Researcher: The target is an acyl carrier protein from Microbacteriaceae.

Target sequence: MADRAQFLSFLEEILEAPGGSVAFESDLEELGWDSLSDLGFIAGVDERFGKTVDPERLAESETPNDLYTLVFG

Starting antibody Fv: VH: QVQLVQSGAEVKKPGASVKVSCKASGYTFTSHRIHWVRQAPGQGLEWMGWIDPDSGDTNYAQKFQGRVTMTRDTSISTAYMELSRLRSDDTAVYYCARPRFPLEGGTITPDNYWGQGTLVTVSS VL: DIQMTQSPSSLSASVGDRVTITCRASQSISFLLNWYQQKPGKAPKLLIYAADYLQSGVPSRFSGSGSGTDFTLTISSLQPEDFATYYCQQFKDYPRTFGQGTKVEIK

Modeller: Every structure and outcome here is a computed prediction, and nothing is measured.

Researcher: Numbering sequentially along each chain, the first mutant has light-chain Tyr53→Phe and Tyr94→Ile. What do those tyrosines do?

Modeller: Tyr53 hydrogen-bonds to target Ser35 and rests on Leu36, while Tyr94 hydrogen-bonds to and lies against target Asp46. The mutant is far inferior by the score, and no reliable binding arrangement emerges. Both hydroxyls are gone, so lost hydrogen bonds are a plausible cause.

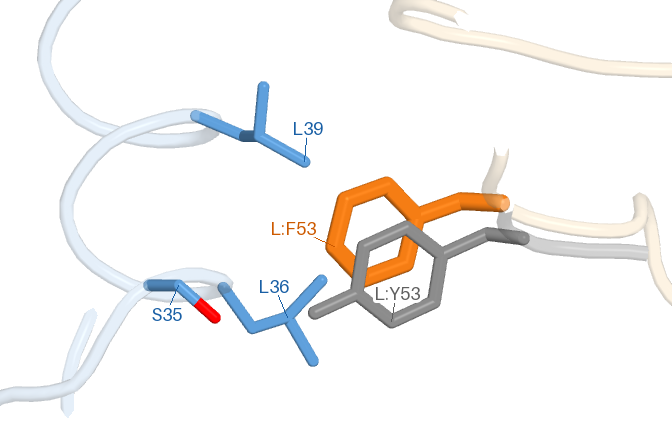
Light-chain Tyr53→Phe near target Ser35, Leu36 and Leu39, with the old side chain gray, the new one orange and target residues blue. The close-ups each come from a single predicted structure, whose polar contacts are dashed; the text goes by what most predictions agree on, which may be fewer bonds.

Researcher: What about heavy-chain Arg100→Met with Pro102→Ser?

Modeller: Neither original residue touches the target consistently. The pair is superior by the score and becomes the parent sequence. The replacements make no lasting contact either, but heavy-chain Arg33 gains a backbone hydrogen bond with target Glu47. The benefit may come indirectly, through the shape of CDR-H3.

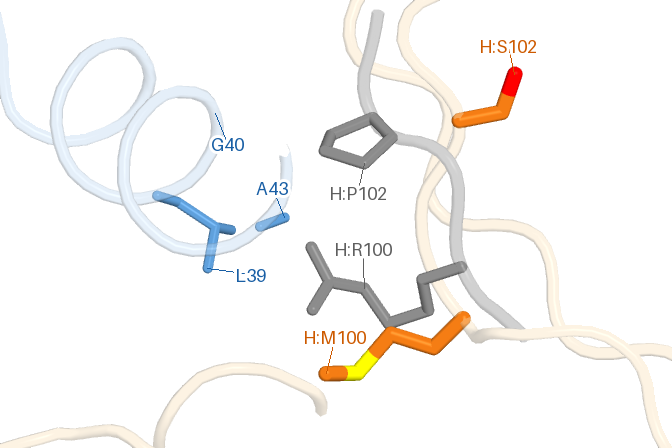
Heavy-chain Arg100→Met and Pro102→Ser with target Leu39, Gly40 and Ala43.

Researcher: And heavy-chain Ile108→Leu?

Modeller: Ile108 sits against target Gly40. The score is essentially unchanged, so the parent sequence stays. Leucine also covers Gly40, suggesting that either hydrophobic shape serves for this contact.

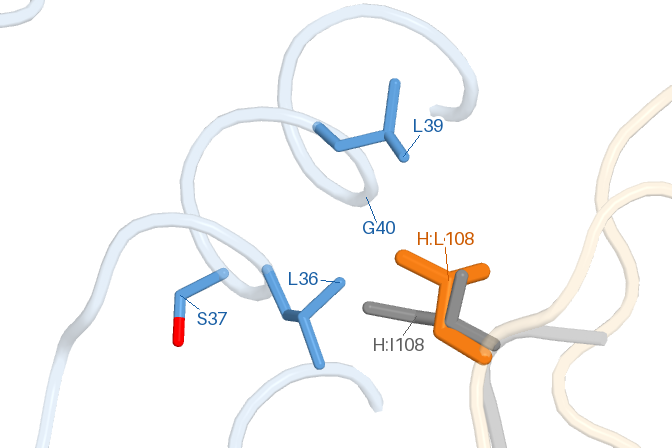
Heavy-chain Ile108→Leu with target Leu36, Ser37, Leu39 and Gly40.

Researcher: How do heavy-chain Pro99→Val and light-chain Tyr49→Phe fare?

Modeller: Pro99 grazes target Glu47, and Tyr49, a framework residue, leans on target Leu39. By the score, this mutant is inferior. Val99 has no lasting contact, Phe49 only brushes Leu39, and light-chain Tyr53 loses its hydrogen bond to target Ser35. The light chain may sit less snugly there.

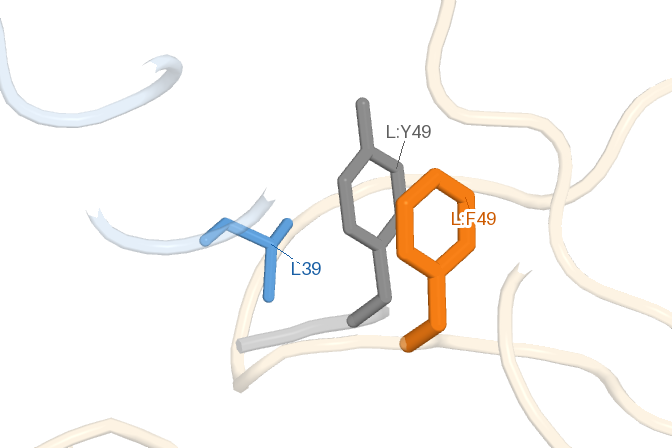
Light-chain Tyr49→Phe beside target Leu39.

Researcher: What happens with light-chain Ala50→Pro and Tyr94→His?

Modeller: Ala50 lies against target Leu39, and Tyr94 hydrogen-bonds to target Asp46. The result is far inferior by the score, with a placement too uncertain for contacts to be read. Proline could distort CDR-L2, and the shorter histidine might not reach Asp46.

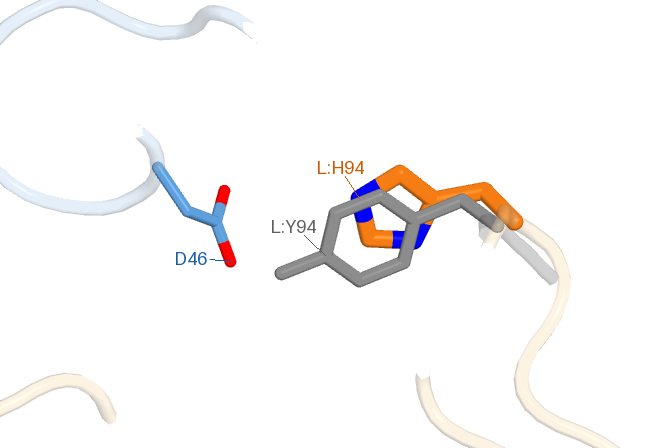
Light-chain Tyr94→His beside target Asp46, overlaid on the parent sequence's pose.

Researcher: Take heavy-chain Ser31→His with light-chain Phe31→Asp.

Modeller: The serine skims target Glu47, while the phenylalanine covers target Leu39 and Ile42. This combination is inferior by the score. Histidine still only skims Glu47, and aspartate makes no consistent contact. A carboxylate probably suits neither that hydrophobic patch nor this acidic target.

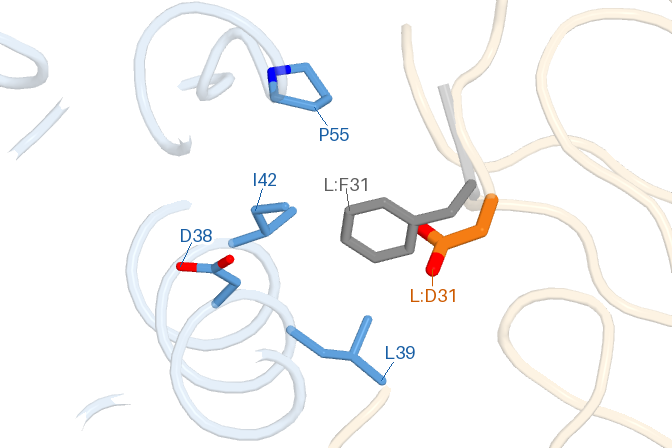
Light-chain Phe31→Asp with target Asp38, Leu39, Ile42 and Pro55.

Researcher: What of heavy-chain Leu103→Ile and light-chain Arg96→Trp?

Modeller: Leu103 lightly touches target Phe10, Glu13, Ile14, Gly40, Gly44 and Arg48. Arg96 forms a salt bridge with target Asp46. The score rates the mutant inferior. Ile103 no longer reaches Glu13 or Ile14, and Trp96 has no regular partner. Losing the charge pair is a likely cost, though the mutations cannot be separated.

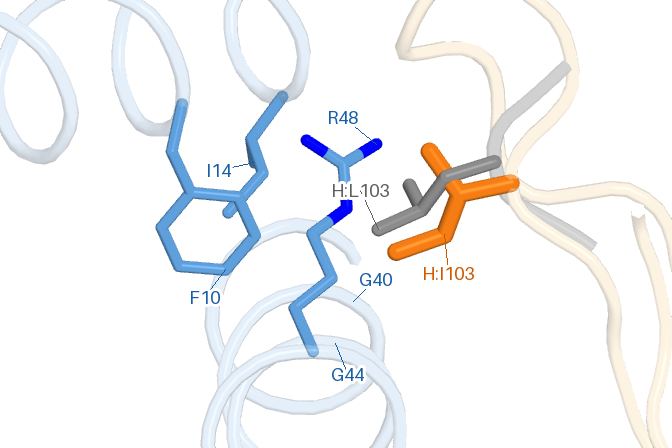
Heavy-chain Leu103→Ile among target Phe10, Ile14, Gly40, Gly44 and Arg48.

Researcher: And heavy-chain Thr107→Pro with light-chain Arg96→Gln?

Modeller: Thr107 brushes Glu16 in a target loop, and Arg96 pairs with target Asp46. This one is also inferior by the score. Pro107 settles against Glu16, but Gln96 makes no lasting contact, and heavy-chain Arg33 loses its backbone hydrogen bond with target Glu47. Both neutral replacements for Arg96 forfeit the salt bridge, which suggests that it matters.

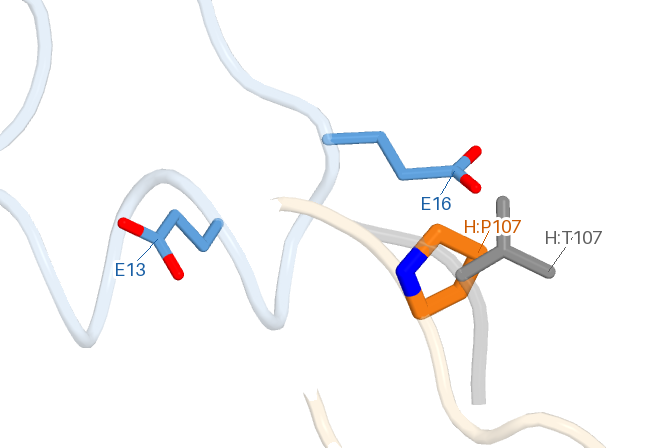
Heavy-chain Thr107→Pro with target Glu13 and Glu16.

Researcher: Next are heavy-chain Pro99→Thr and light-chain Ser30→Asn.

Modeller: Pro99 grazes target Glu47, and Ser30 rests on target Pro55. The mutant is inferior to the parent sequence by the score. Thr99 loses that faint touch, while Asn30 stays on Pro55. These small differences do not explain the result.

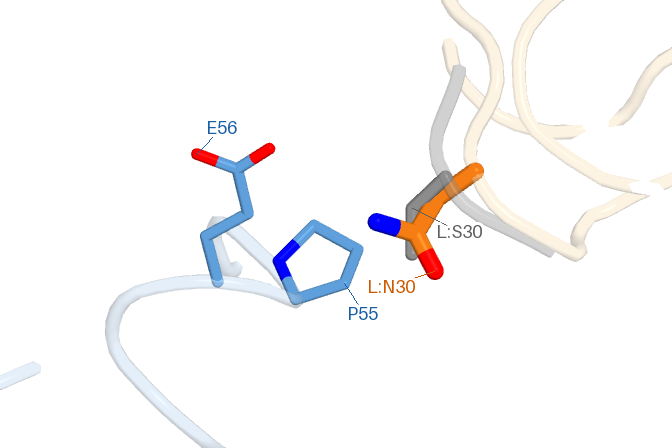
Light-chain Ser30→Asn with target Pro55 and Glu56.

Researcher: How about heavy-chain Pro99→Leu with Gly105→Arg?

Modeller: Pro99 has its faint touch on target Glu47, and Gly105 has no consistent contact. By the score this mutant is superior, and it becomes the parent sequence. Leu99 has no regular partner, Arg105 just reaches target Glu16, and heavy-chain Arg33 loses its backbone hydrogen bond with target Glu47. Extra positive charge near an acidic surface may help, as may a reshaped loop, but neither mutation can be credited alone.

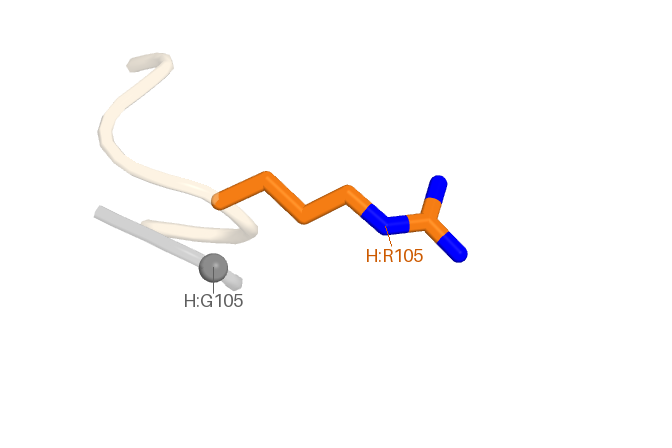
Heavy-chain Gly105→Arg, with no target residue near enough to draw.

Researcher: What comes of heavy-chain Thr107→Ser and light-chain Tyr94→Trp?

Modeller: Thr107 brushes target Glu16, and Tyr94 hydrogen-bonds to target Asp46. The pair proves inferior by the score. Ser107 keeps its light touch, but Trp94 loses the hydrogen bond and only grazes target Asp46 and Thr52. Light-chain Lys92 gains contact with target Pro55, while heavy-chain Phe101 leaves target Ala43 and light-chain Phe31 leaves target Ile42. The bulkier ring may shift the interface.

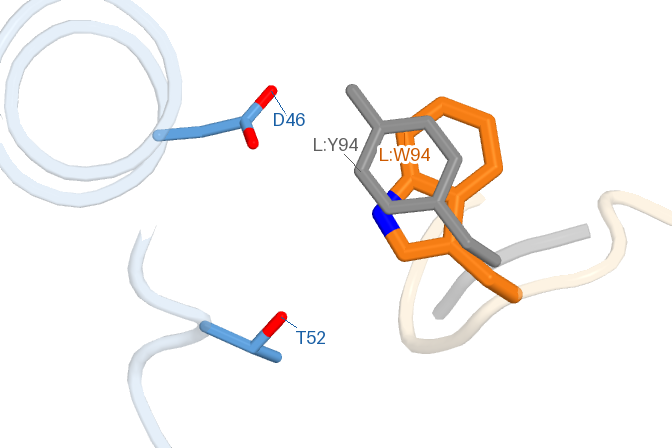
Light-chain Tyr94→Trp with target Asp46 and Thr52.

Researcher: And heavy-chain Leu103→Arg with light-chain Arg96→Lys?

Modeller: Leu103 now lies against target Glu13 and Ile14, and Arg96 bridges to target Asp46. The score puts this mutant as far inferior. Arg103 trades those contacts for a salt bridge with target Glu47, and heavy-chain Thr107 gains a backbone hydrogen bond with target Glu16, but Lys96 hardly reaches Asp46. Positive charge alone seems insufficient: leucine's fit at 103, arginine's longer, forked side chain at 96, or both may be needed.

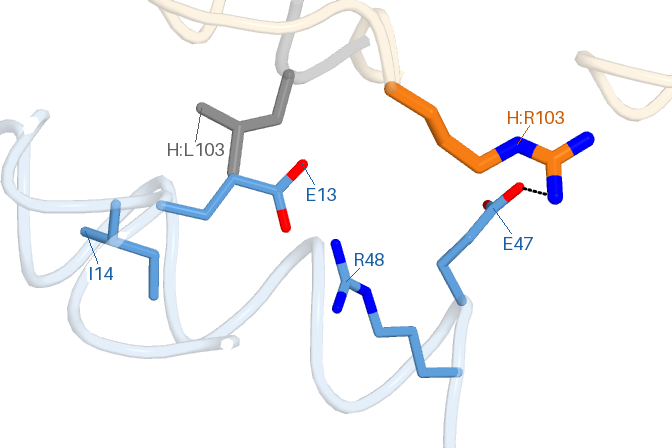
Heavy-chain Leu103→Arg with target Glu13, Ile14, Glu47 and Arg48.

Researcher: What does the reversion heavy-chain Met100→Arg do?

Modeller: Met100 only skims target Asp46. The mutant is superior by the score and becomes the parent sequence. Arg100 forms a salt bridge with target Glu47, and light-chain Lys92 comes to rest on target Pro55. The same arginine had no lasting contact at the start, so the neighbouring mutations may have positioned it to use its charge.

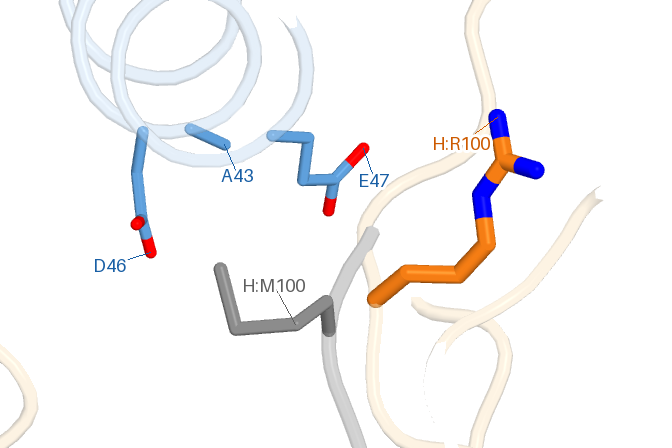
Heavy-chain Met100→Arg with target Ala43, Asp46 and Glu47.

Researcher: How does heavy-chain Ile108→Leu fare in this parent sequence?

Modeller: Ile108 now spans target Leu36, Leu39 and Gly40. This time the mutation is inferior by the score. Leucine loses Leu36, although heavy-chain Arg100 adds close contact with target Glu47. The swap was neutral when only Gly40 was involved, so isoleucine's branching appears to matter once it fits the wider patch.

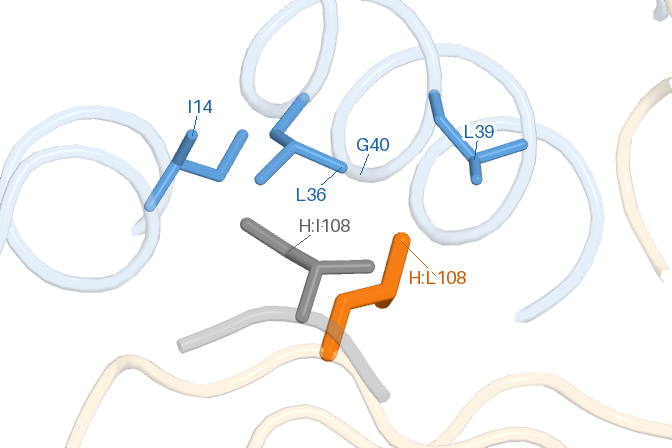
Heavy-chain Ile108→Leu with target Ile14, Leu36, Leu39 and Gly40.

Researcher: And heavy-chain Phe101→Val?

Modeller: Phe101 covers target Leu39 and Ala43. This single mutation is far inferior by the score. Valine keeps only Leu39. Light-chain Phe31 also loses target Asp38 and Ile42, and light-chain Lys92 loses target Pro55. Heavy-chain Arg33 and Arg100 close in on target Glu47, Arg33 with a new salt bridge, without compensating. The large ring probably helps seat both chains on the helix.

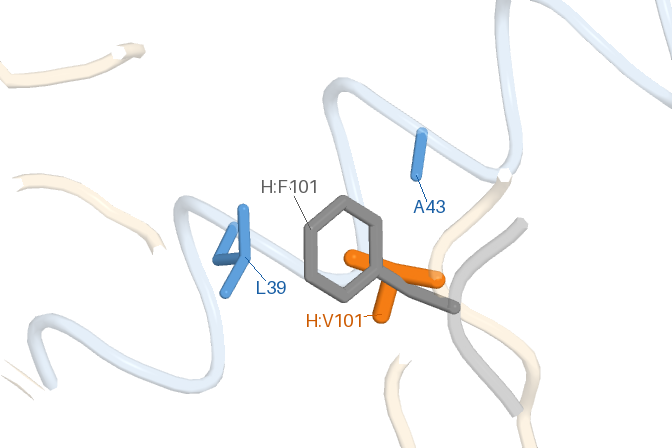
Heavy-chain Phe101→Val with target Leu39 and Ala43.

Researcher: What about light-chain Phe91→Leu with Tyr94→Trp?

Modeller: Phe91 presses on target Leu39, and Tyr94 hydrogen-bonds to target Asp46. By the score the mutant is far inferior, and it yields no dependable model of the complex. The earlier Trp94 mutant suffered less, so shrinking Phe91 may add harm, though the parent sequence and partner mutation both differ.

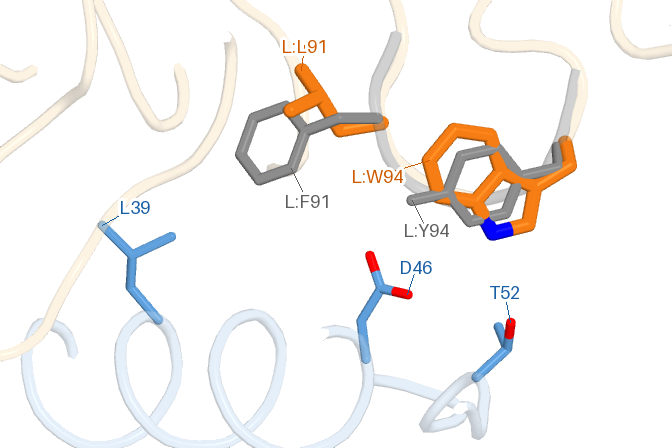
Light-chain Phe91→Leu and Tyr94→Trp with target Leu39, Asp46 and Thr52, overlaid on the parent sequence's pose.

Researcher: And heavy-chain Ile108→Leu with light-chain Phe91→Trp?

Modeller: Ile108 spans target Leu36, Leu39 and Gly40, and Phe91 shares Leu39. This mutant comes out inferior by the score. Leu108 keeps only Leu39, and Trp91 moves to target Ala43. Heavy-chain Arg100 and Phe101 gain contacts with target Glu47, but Phe101 leaves target Leu39, heavy-chain Arg33 sits less closely on target Asp46, and light-chain Phe31 leaves target Asp38. Tryptophan may crowd its neighbours, though Leu108 is already unfavourable alone.

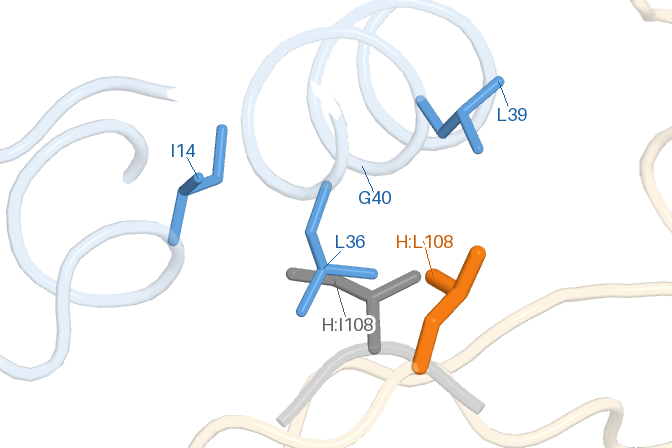
Heavy-chain Ile108→Leu near target Ile14, Leu36, Leu39 and Gly40.

Researcher: Which design is best overall?

Modeller: It carries heavy-chain Pro99→Leu, Pro102→Ser and Gly105→Arg, with Arg100 restored and the light chain unchanged. It is far superior to the start by the score, and its interface is predicted with confidence.

Its sequence is: VH: QVQLVQSGAEVKKPGASVKVSCKASGYTFTSHRIHWVRQAPGQGLEWMGWIDPDSGDTNYAQKFQGRVTMTRDTSISTAYMELSRLRSDDTAVYYCARLRFSLERGTITPDNYWGQGTLVTVSS VL: DIQMTQSPSSLSASVGDRVTITCRASQSISFLLNWYQQKPGKAPKLLIYAADYLQSGVPSRFSGSGSGTDFTLTISSLQPEDFATYYCQQFKDYPRTFGQGTKVEIK

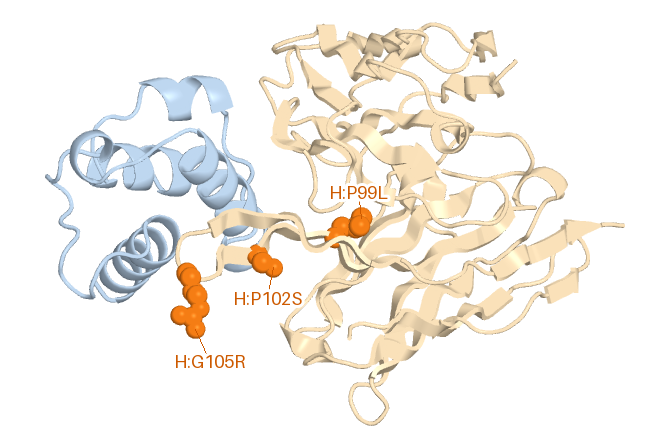
The final complex, with the target pale blue, the binder pale orange and side chains that differ from the start as orange spheres.

Researcher: What does this target want from a binder?

Modeller: The predictions favor hydrophobic cover over the target's helical patch of Leu36, Leu39, Gly40, Ile42 and Ala43. That means aromatic rings at heavy-chain Phe101 and light-chain Phe31, Tyr49 and Phe91, with branched heavy-chain Ile108, aliphatic light-chain Leu32 and small light-chain Ala50 alongside. Single mutations support Phe101 and Ile108 directly, while the others rest on paired mutations or contacts alone.

They also favor well-placed arginines against the adjacent acids: heavy-chain Arg33 and light-chain Arg96 for target Asp46, and heavy-chain Arg100 for target Glu47. Light-chain Tyr53 and Tyr94 supply hydroxyls to target Ser35 and Asp46, respectively.

All the predicted gains come from CDR-H3, mostly at positions with little direct contact, and the same mutation can fare differently as that loop changes. The predictions argue against shrinking the central rings, putting an acid on the hydrophobic patch, or replacing light-chain Tyr94 or Arg96, even with similar residues.